Mutating a nanobody against bacterial peptide deformylase

The surface this nanobody covered on bacterial peptide deformylase was a largely hydrophobic patch, formed by a proline-containing loop, neighbouring strands rich in isoleucine and a leucine on a helix, with polar side chains around its edge. Every structure and binding effect described here came from computational prediction, and none was measured in an experiment.

Target sequence: MYLIHRPSERYPQAPEMDPTLMINPSFEPLSETQEKDWEGCLSIPGIRAKVPRYTQIKVSYTDTLGKLVEQTLDGFVARVFQHEYDHLDGLVYLDRVENNRDIISEQEFAKE

Starting nanobody: EVQLVESGGGLVQAGGSLRLSCVASGITLRDQILAWYRQPPGNERDWVATIYREFPGYADSVKGRFTVSRDNAKNTLYLQMNSLEPEDTATYYCWDYQNDIWGQGTLVTVSS

The predicted pose of the binder on its target:
């Protein structure tokens, strides 16, 4: 069971997102296009990193009424889904960093 | 068995310095996300610093005064604390994010 919602503490300029409870979620990329953008995690304070994520994905899950739902996510919402989905596999965003120059302190992140 | 053992705490005058050590056994610290937390007497545990690889992050209250580092050859995490203030009085704990393991703590008392 998996809740996706707007991560406003880490991303104060994030677009609006409705909280969604997902049962047995999965996704597949709709293209090979990936973009790097800044991510952070509340359980890992003080560090941010640029992480490549697929820009457009198709998500499948069962809702709280037992219905199968399929939807396309893109942009920031797709990034949030992929970030949170990794937690189901015991991964964090730092596991996906491509090189060390993509990692900075929270203090440096706040200056940008 | 994975263990983290802190040492280096003690009584120090305001303006003084201490270096805390956290020695790991049962794991190699090299690729771990490591942090220092502190618990002032009668208060909640507060985040102090995080380090991943060579990238540190610091709480605002200690930035510029504390330095977190790691010696991979000694499998040891350090916290260098300079310009200590009475408000720094606390039990200091090291934490390994991936294993969710805490040390026993080491007491730092800063007298005015």
């Amino acid at each position: 069971m998996y809740l996706i919602h707007r991560p406003s503490e880490r991303y104060p300029q994030a677009p609006e997102m409705d909280p969604t409870l997902m049962i047995n979620p999965s996704f597949e990329p709709l293209s090979e296009t990936q973009e790097k953008d800044w991510e952070g995690c509340l359980s890992i304070p003080g560090i941010r990193a640029k992480v490549p994520r697929y820009t457009q994905i198709k998500v499948s899950y069962t809702d709280t009424l037992g219905k199968l739902v399929e939807q396309t996510l893109d942009g920031f919402v797709a990034r949030v889904f992929q970030h949170e989905y990794d937690h189901l596999d015991g991964l964090v965003y730092l596991d996906r960093v491509e090189n060390n120059r993509d990692i900075i302190s929270e203090q440096e992140f706040a200056k940008e | 068995e994975v263990q983290l053992v802190e040492s280096g705490g003690g009584l120090v005058q305001a303006g003084g310095s201490l270096r805390l050590s956290c020695v790991a056994s049962g794991i190699t610290l090299r690729d771990q996300i490591l942090a220092w937390y502190r618990q002032p007497p009668g208060n909640e545990r507060d985040w102090v610093a995080t380090i991943y690889r060579e990238f540190p992050g610091y709480a605002d209250s200690v930035k510029g005064r504390f330095t977190v580092s790691r010696d991979n050859a000694k499998n040891t995490l350090y916290l260098q604390m300079n310009s200590l203030e009475p408000e720094d009085t606390a039990t200091y704990y090291c934490w390994d994010y991936q294993n969710d393991i805490w040390g026993q703590g080491t007491l730092v008392t800063v007298s005015s």

Residues are numbered sequentially along each chain, without an antibody numbering scheme. In the starting model, the binder surrounded the target loop from S43 to G46 with I33 of CDR1, W47 of the framework, T50 of CDR2 and Y97 of CDR3. Further along CDR2, Y52 and F55 covered target I103, while R53 and E54 hydrogen-bonded to target N100. Binder Y58 and K63 met target Q107. Each variant was made from the best design so far and compared with it, beginning with this one.

The first variant carried Y97W in CDR3. The tyrosine had hydrogen-bonded to target S43 and rested against S43, I44 and V92. In the prediction, Y97W seemed to diminish affinity. No reliable binding arrangement emerged, so there were no new contacts to inspect. The larger indole may have fitted poorly beside the target loop.

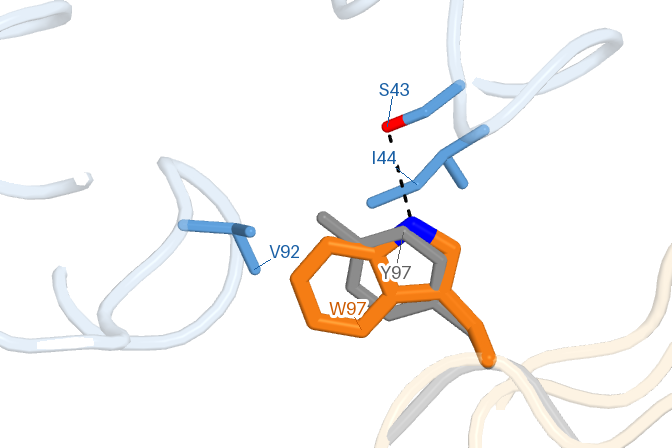
Binder mutation Y97W beside target S43, I44 and V92, with the old side chain in gray, the new one in orange and target residues in blue. Dashes in these pictures mark polar contacts in a single prediction; the description keeps to bonds found in a majority of the models.

Next came T50W in CDR2, replacing a threonine that hydrogen-bonded to the backbone of target P45 and touched I47. Predicted binding to the target under T50W was impaired. The binder could not be placed with confidence, plausibly because tryptophan needed more room than this site against the loop offered.

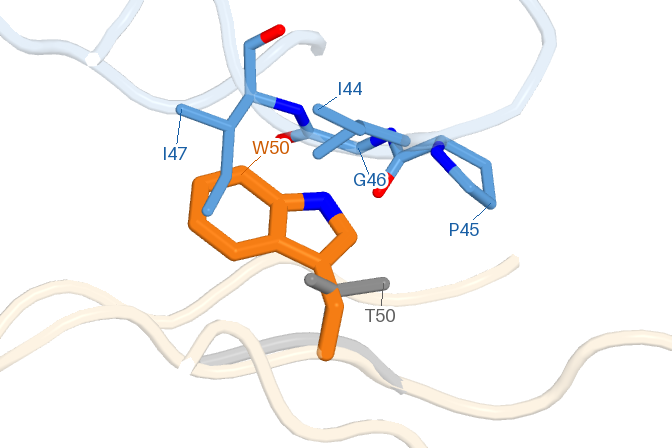
Binder mutation T50W, overlaid on the earlier pose, with target I44, P45, G46 and I47.

Y52R and Y97F were then tried together. Binder Y52 had lain against target L94 and I103, and Y97 against S43, I44 and V92. Basically, the pair pushed computed binding downward. The model gave no dependable pose. A charged arginine seemed a poor partner for leucine and isoleucine, although this variant could not separate the two mutations.

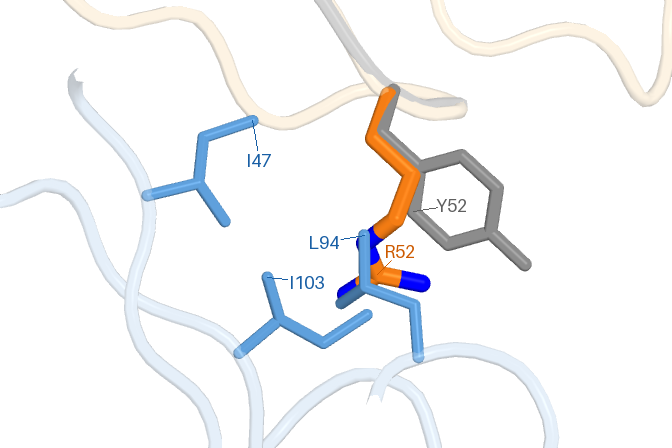
Binder mutation Y52R, overlaid on the earlier pose, with target I47, L94 and I103.

G57N added a side chain to a CDR2 glycine that only grazed target G46 and Q107. The model output for G57N was impaired binding to the target, and the arrangement of the complex was uncertain. A glycine with little contact can still matter: this one may have allowed a close approach or a backbone shape that asparagine disfavored.

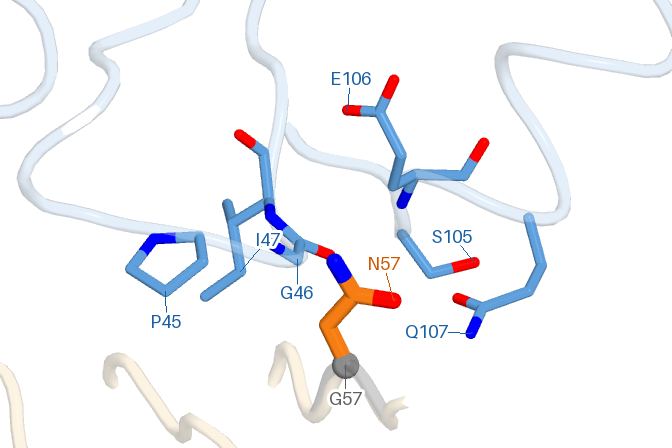
Binder mutation G57N, overlaid on the earlier pose, near target G46, I47, S105 and Q107.

Another variant combined I33V, Y52F, F55Y and P56I. Binder I33 had touched target I44 and L94, Y52 had touched L94 and I103, and F55 had touched N100 and I103, while P56 only brushed G46 and S105. With these mutations, predicted binding suffered. No trustworthy pose showed which was responsible, and even modest changes in shape may have added up. The starting nanobody remained the best design so far.

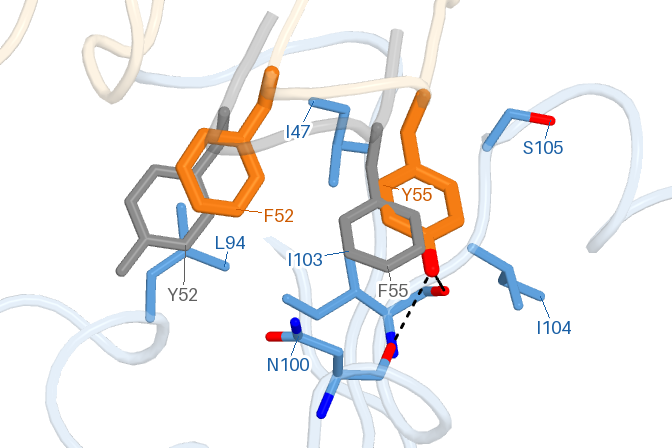
Binder mutations F55Y and Y52F near target I47, L94, N100 and I103.

F55V was then paired with Y97F. The binder's F55 ring had leaned on target N100 and I103, and Y97 had hydrogen-bonded to target S43 while also covering I44 and V92. In terms of predicted binding, the pair made the binder far superior to the best design so far. V55 now nestled against target I47, I103 and I104. F97 kept the tyrosine's packing partners without the hydrogen bond, and binder E54 also lost its bond to target N100.

The compact, branched valine probably suited the isoleucine-rich strands, and phenylalanine preserved a ring beside the loop. Neither mutation was tested alone, so the credit belonged to the pair, but the two lost hydrogen bonds were evidently dispensable here. Both mutations were carried forward.

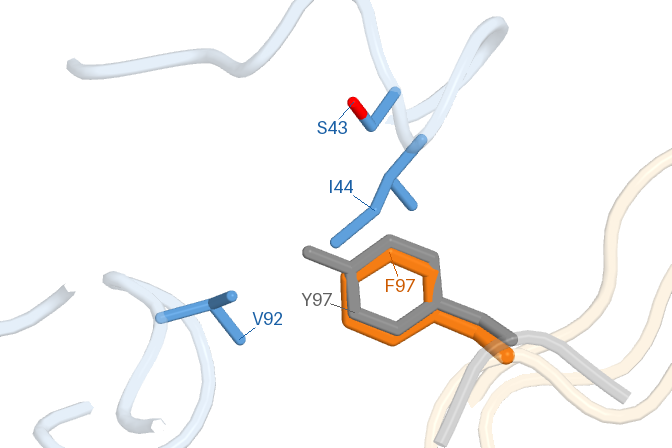
Binder mutation Y97F with target S43, I44 and V92.

On that background, Y52L replaced the CDR2 ring lying against target L94 and I103. In the model, Y52L seemed to diminish affinity sharply, and no convincing pose remained. Hydrophobic character alone was apparently insufficient, perhaps because leucine lacked the reach and flat face of tyrosine.

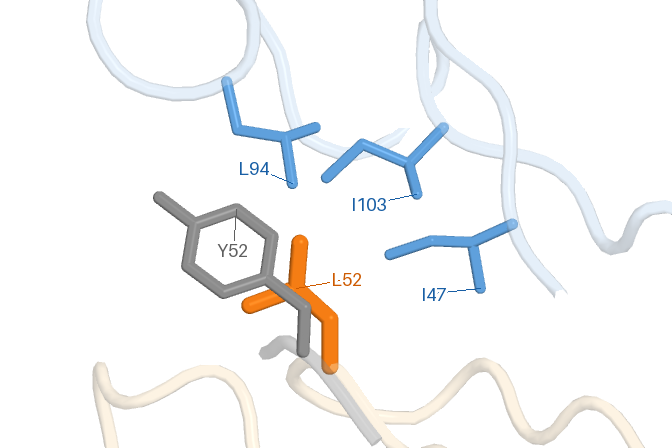
Binder mutation Y52L with target I47, L94 and I103.

T50I and G57Q followed. Binder T50 had bonded to the backbone of target P45 and touched I47, while G57 made only glancing contact with target G46, I47, S105 and Q107. Computed binding under this pair was severely impaired, with no reliable placement of the binder. The earlier G57N result made the glutamine a reasonable suspect, although isoleucine might also have fitted badly.

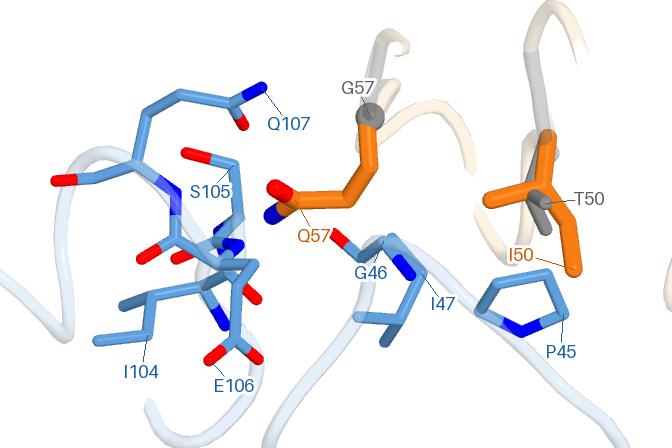
Binder mutations G57Q and T50I, overlaid on the earlier pose, near target P45, G46, I47, S105 and Q107.

The next variant carried Y58W and F97L. Binder Y58 had used its backbone to hydrogen-bond to target Q107, and F97 had covered target S43, I44 and V92. Basically, these mutations pushed predicted binding downward. W58 kept the backbone bond, which required no particular side chain, whereas L97 reached only I44. The reduced packing at binder position 97 was the likelier cause, though it was not isolated.

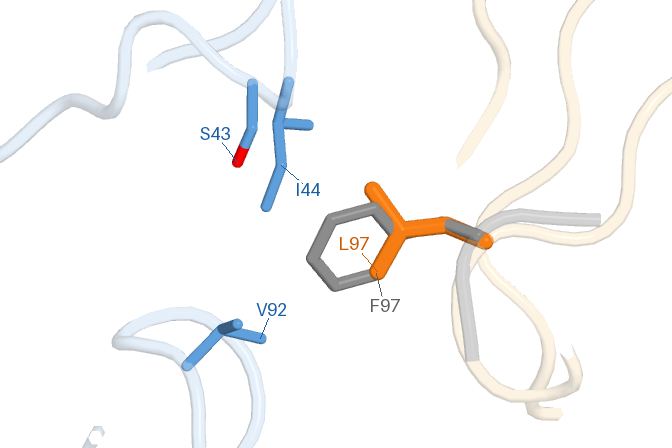
Binder mutation F97L with target S43, I44 and V92.

P56A changed a CDR2 proline that lay just within reach of target I47 and S105. The model output for P56A was improved binding to the target. Alanine brushed the same residues just as lightly, so the contacts did not explain the gain. Removing the proline's constraint on the backbone may have helped CDR2 settle. P56A joined F55V and Y97F in the best design so far.

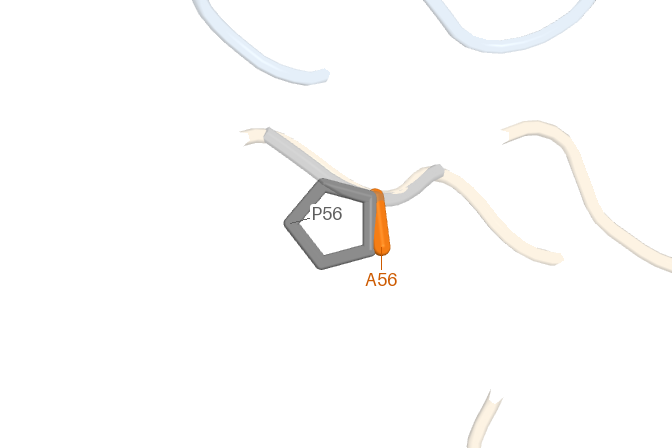
Binder mutation P56A, with no target residue near enough to be drawn.

T50L was then combined with Q98R, N99L and D100N in the binder's CDR3. T50 had held its bond to the backbone of target P45 and its contact with I47, while the three CDR3 residues had no lasting contact with the target. On this combination, modelled binding improved. L50 gave up the hydrogen bond but lay against target I44, P45 and I47, and R98 formed a salt bridge with target D95. Binder L99 and N100 still had no steady partner. Elsewhere, binder Y52 gained contact with target I47, and binder Y58 lost its bond to Q107.

Broader hydrophobic packing and a new charge pair at the edge were both plausible contributors, and their shares could not be separated. All four mutations were kept.

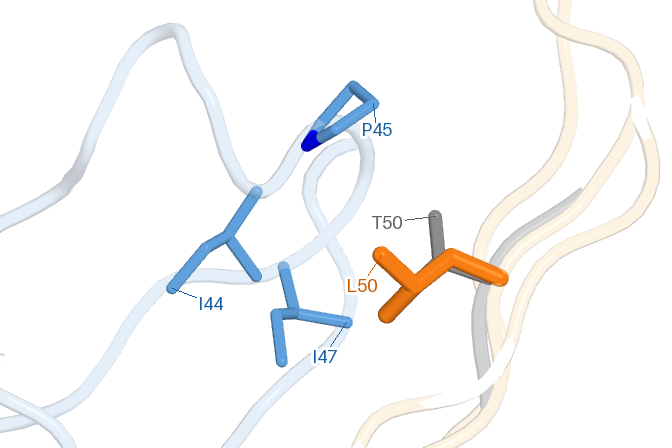
Binder mutation T50L with target I44, P45 and I47.

R53Y and V55D came next, both in CDR2. R53 had hydrogen-bonded to target N100, and V55 by now sat against target I47, I103, I104 and S105. In terms of expected binding, the pair made the binder far inferior to the best design so far. No dependable pose was found. Burying an aspartate among isoleucines was probably costly, since a charge must shed water to enter such a site, and removing the arginine may have added to the loss.

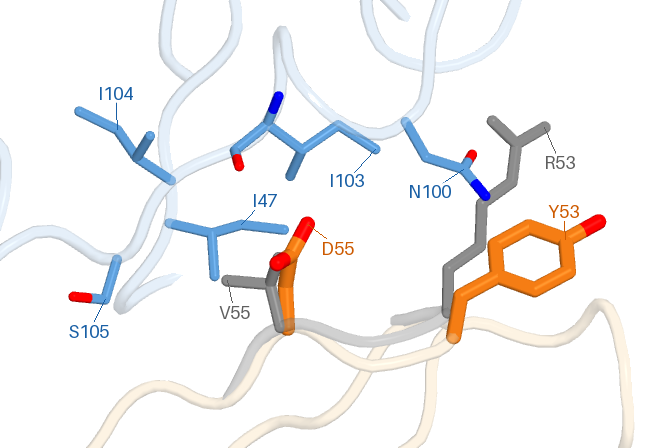
Binder mutations V55D and R53Y, overlaid on the earlier pose, with target I47, N100, I103, I104 and S105.

Another variant carried I33D, L50D, Y52N and R98L. Between them, binder I33, L50 and Y52 had covered target I44, P45, I47, L94 and I103, while R98 had paired with target D95. The set seemed to diminish predicted affinity greatly, and the model could not settle on a complex. The chemistry was presumably mismatched twice over, with polar groups facing the hydrophobic patch and a leucine facing the acid at its edge.

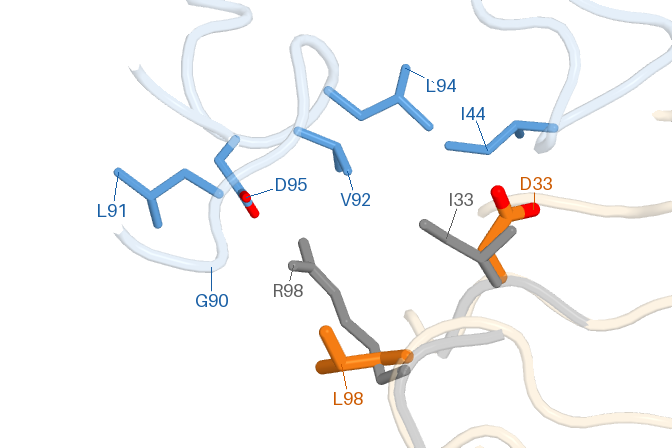
Binder mutations R98L and I33D, overlaid on the earlier pose, near target I44, V92, L94 and D95.

Y52R was then tried alone, replacing the tyrosine that touched target I47, L94 and I103. Predicted binding under Y52R was strongly impaired. The arginine left those residues to lie against target D95 in a salt bridge, and the pose shifted. Binder I33 lost target I44, and binder W47 moved from P45 and G46 to I47. Binder Y37 came against target P45 and hydrogen-bonded to its backbone. These new interactions apparently could not repay the loss of the original packing.

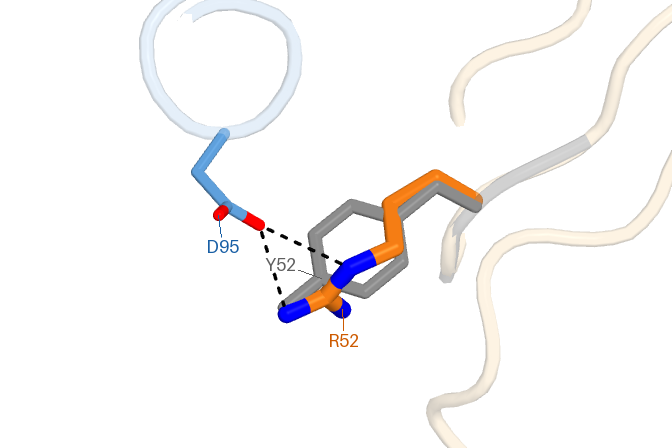
Binder mutation Y52R with target D95, the old binder overlaid on the new pose.

Y52R was also paired with F97G, removing both the ring against target I47, L94 and I103 and the ring against S43, I44 and V92. Basically, the pair pushed computed binding downward. R52 again formed a salt bridge with target D95, this time also bonding to its backbone, and G97 made no lasting contact. The pose shifted, with the same changes at binder I33, Y37 and W47. The loss was smaller than with Y52R alone, perhaps because the ring at position 97 was no longer an asset in the shifted pose.

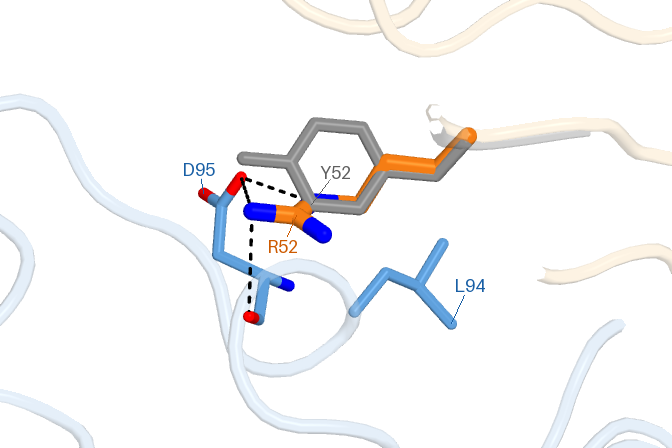
Binder mutation Y52R with target L94 and D95, the old binder overlaid on the new pose.

L50E, Y52E, F97K and R98Y were introduced together. Binder L50, Y52 and F97 had covered the target loop and nearby I47, V92, L94 and I103, and R98 had paired with target D95. The model output for this set was greatly impaired binding, without a credible pose. Three charges facing a hydrophobic surface and the removal of the salt bridge offered a likely explanation, though no single mutation could be blamed.

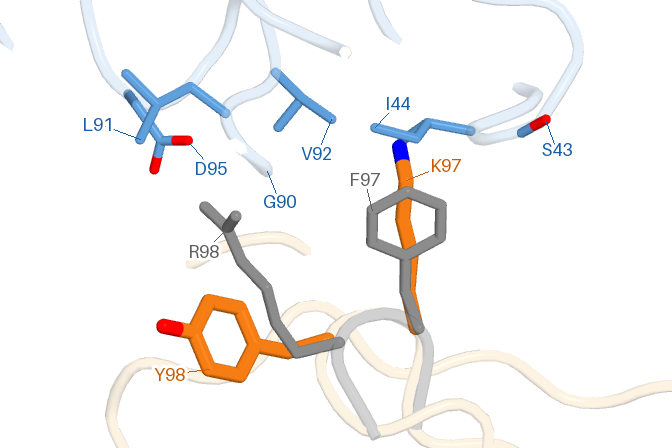
Binder mutations F97K and R98Y, overlaid on the earlier pose, near target S43, I44, V92 and D95.

The best design overall carried T50L, F55V, P56A, Y97F, Q98R, N99L and D100N. It was predicted to bind far better than the starting nanobody, and its interface was modelled with confidence.

Final sequence: EVQLVESGGGLVQAGGSLRLSCVASGITLRDQILAWYRQPPGNERDWVALIYREVAGYADSVKGRFTVSRDNAKNTLYLQMNSLEPEDTATYYCWDFRLNIWGQGTLVTVSS

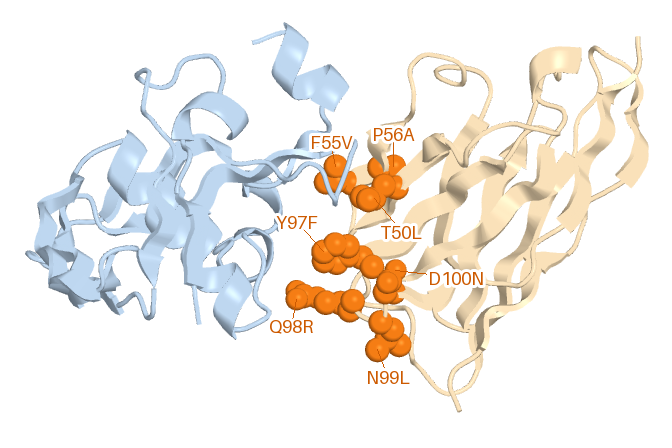
The whole final complex, with the target in pale blue, the binder in pale orange and side chains that differ from the start as orange spheres.

The predictions favored a binder that covered the target's hydrophobic patch with side chains of the appropriate size. Aliphatic residues served at binder position 33 against target I44 and L94, at 50 against I44, P45 and I47, and at 55 against I47 and the strand from I103 to S105. Aromatic rings completed the cover, with binder W47 over target P45 and G46, Y52 against I47, L94 and I103, and F97 against S43, I44 and V92. Around the edge, the favored design placed binder R53 by target N100, R98 by D95 and K63 by Q107, and it had small residues, alanine and glycine, at binder positions 56 and 57.

The predictions disfavored tryptophan at binder position 50 or 97, leucine or arginine in place of Y52, an amide side chain at 57, and combinations that put charges onto the patch. Overall, they favored close hydrophobic packing in the middle, even at the price of a hydrogen bond, with charged side chains kept to the rim.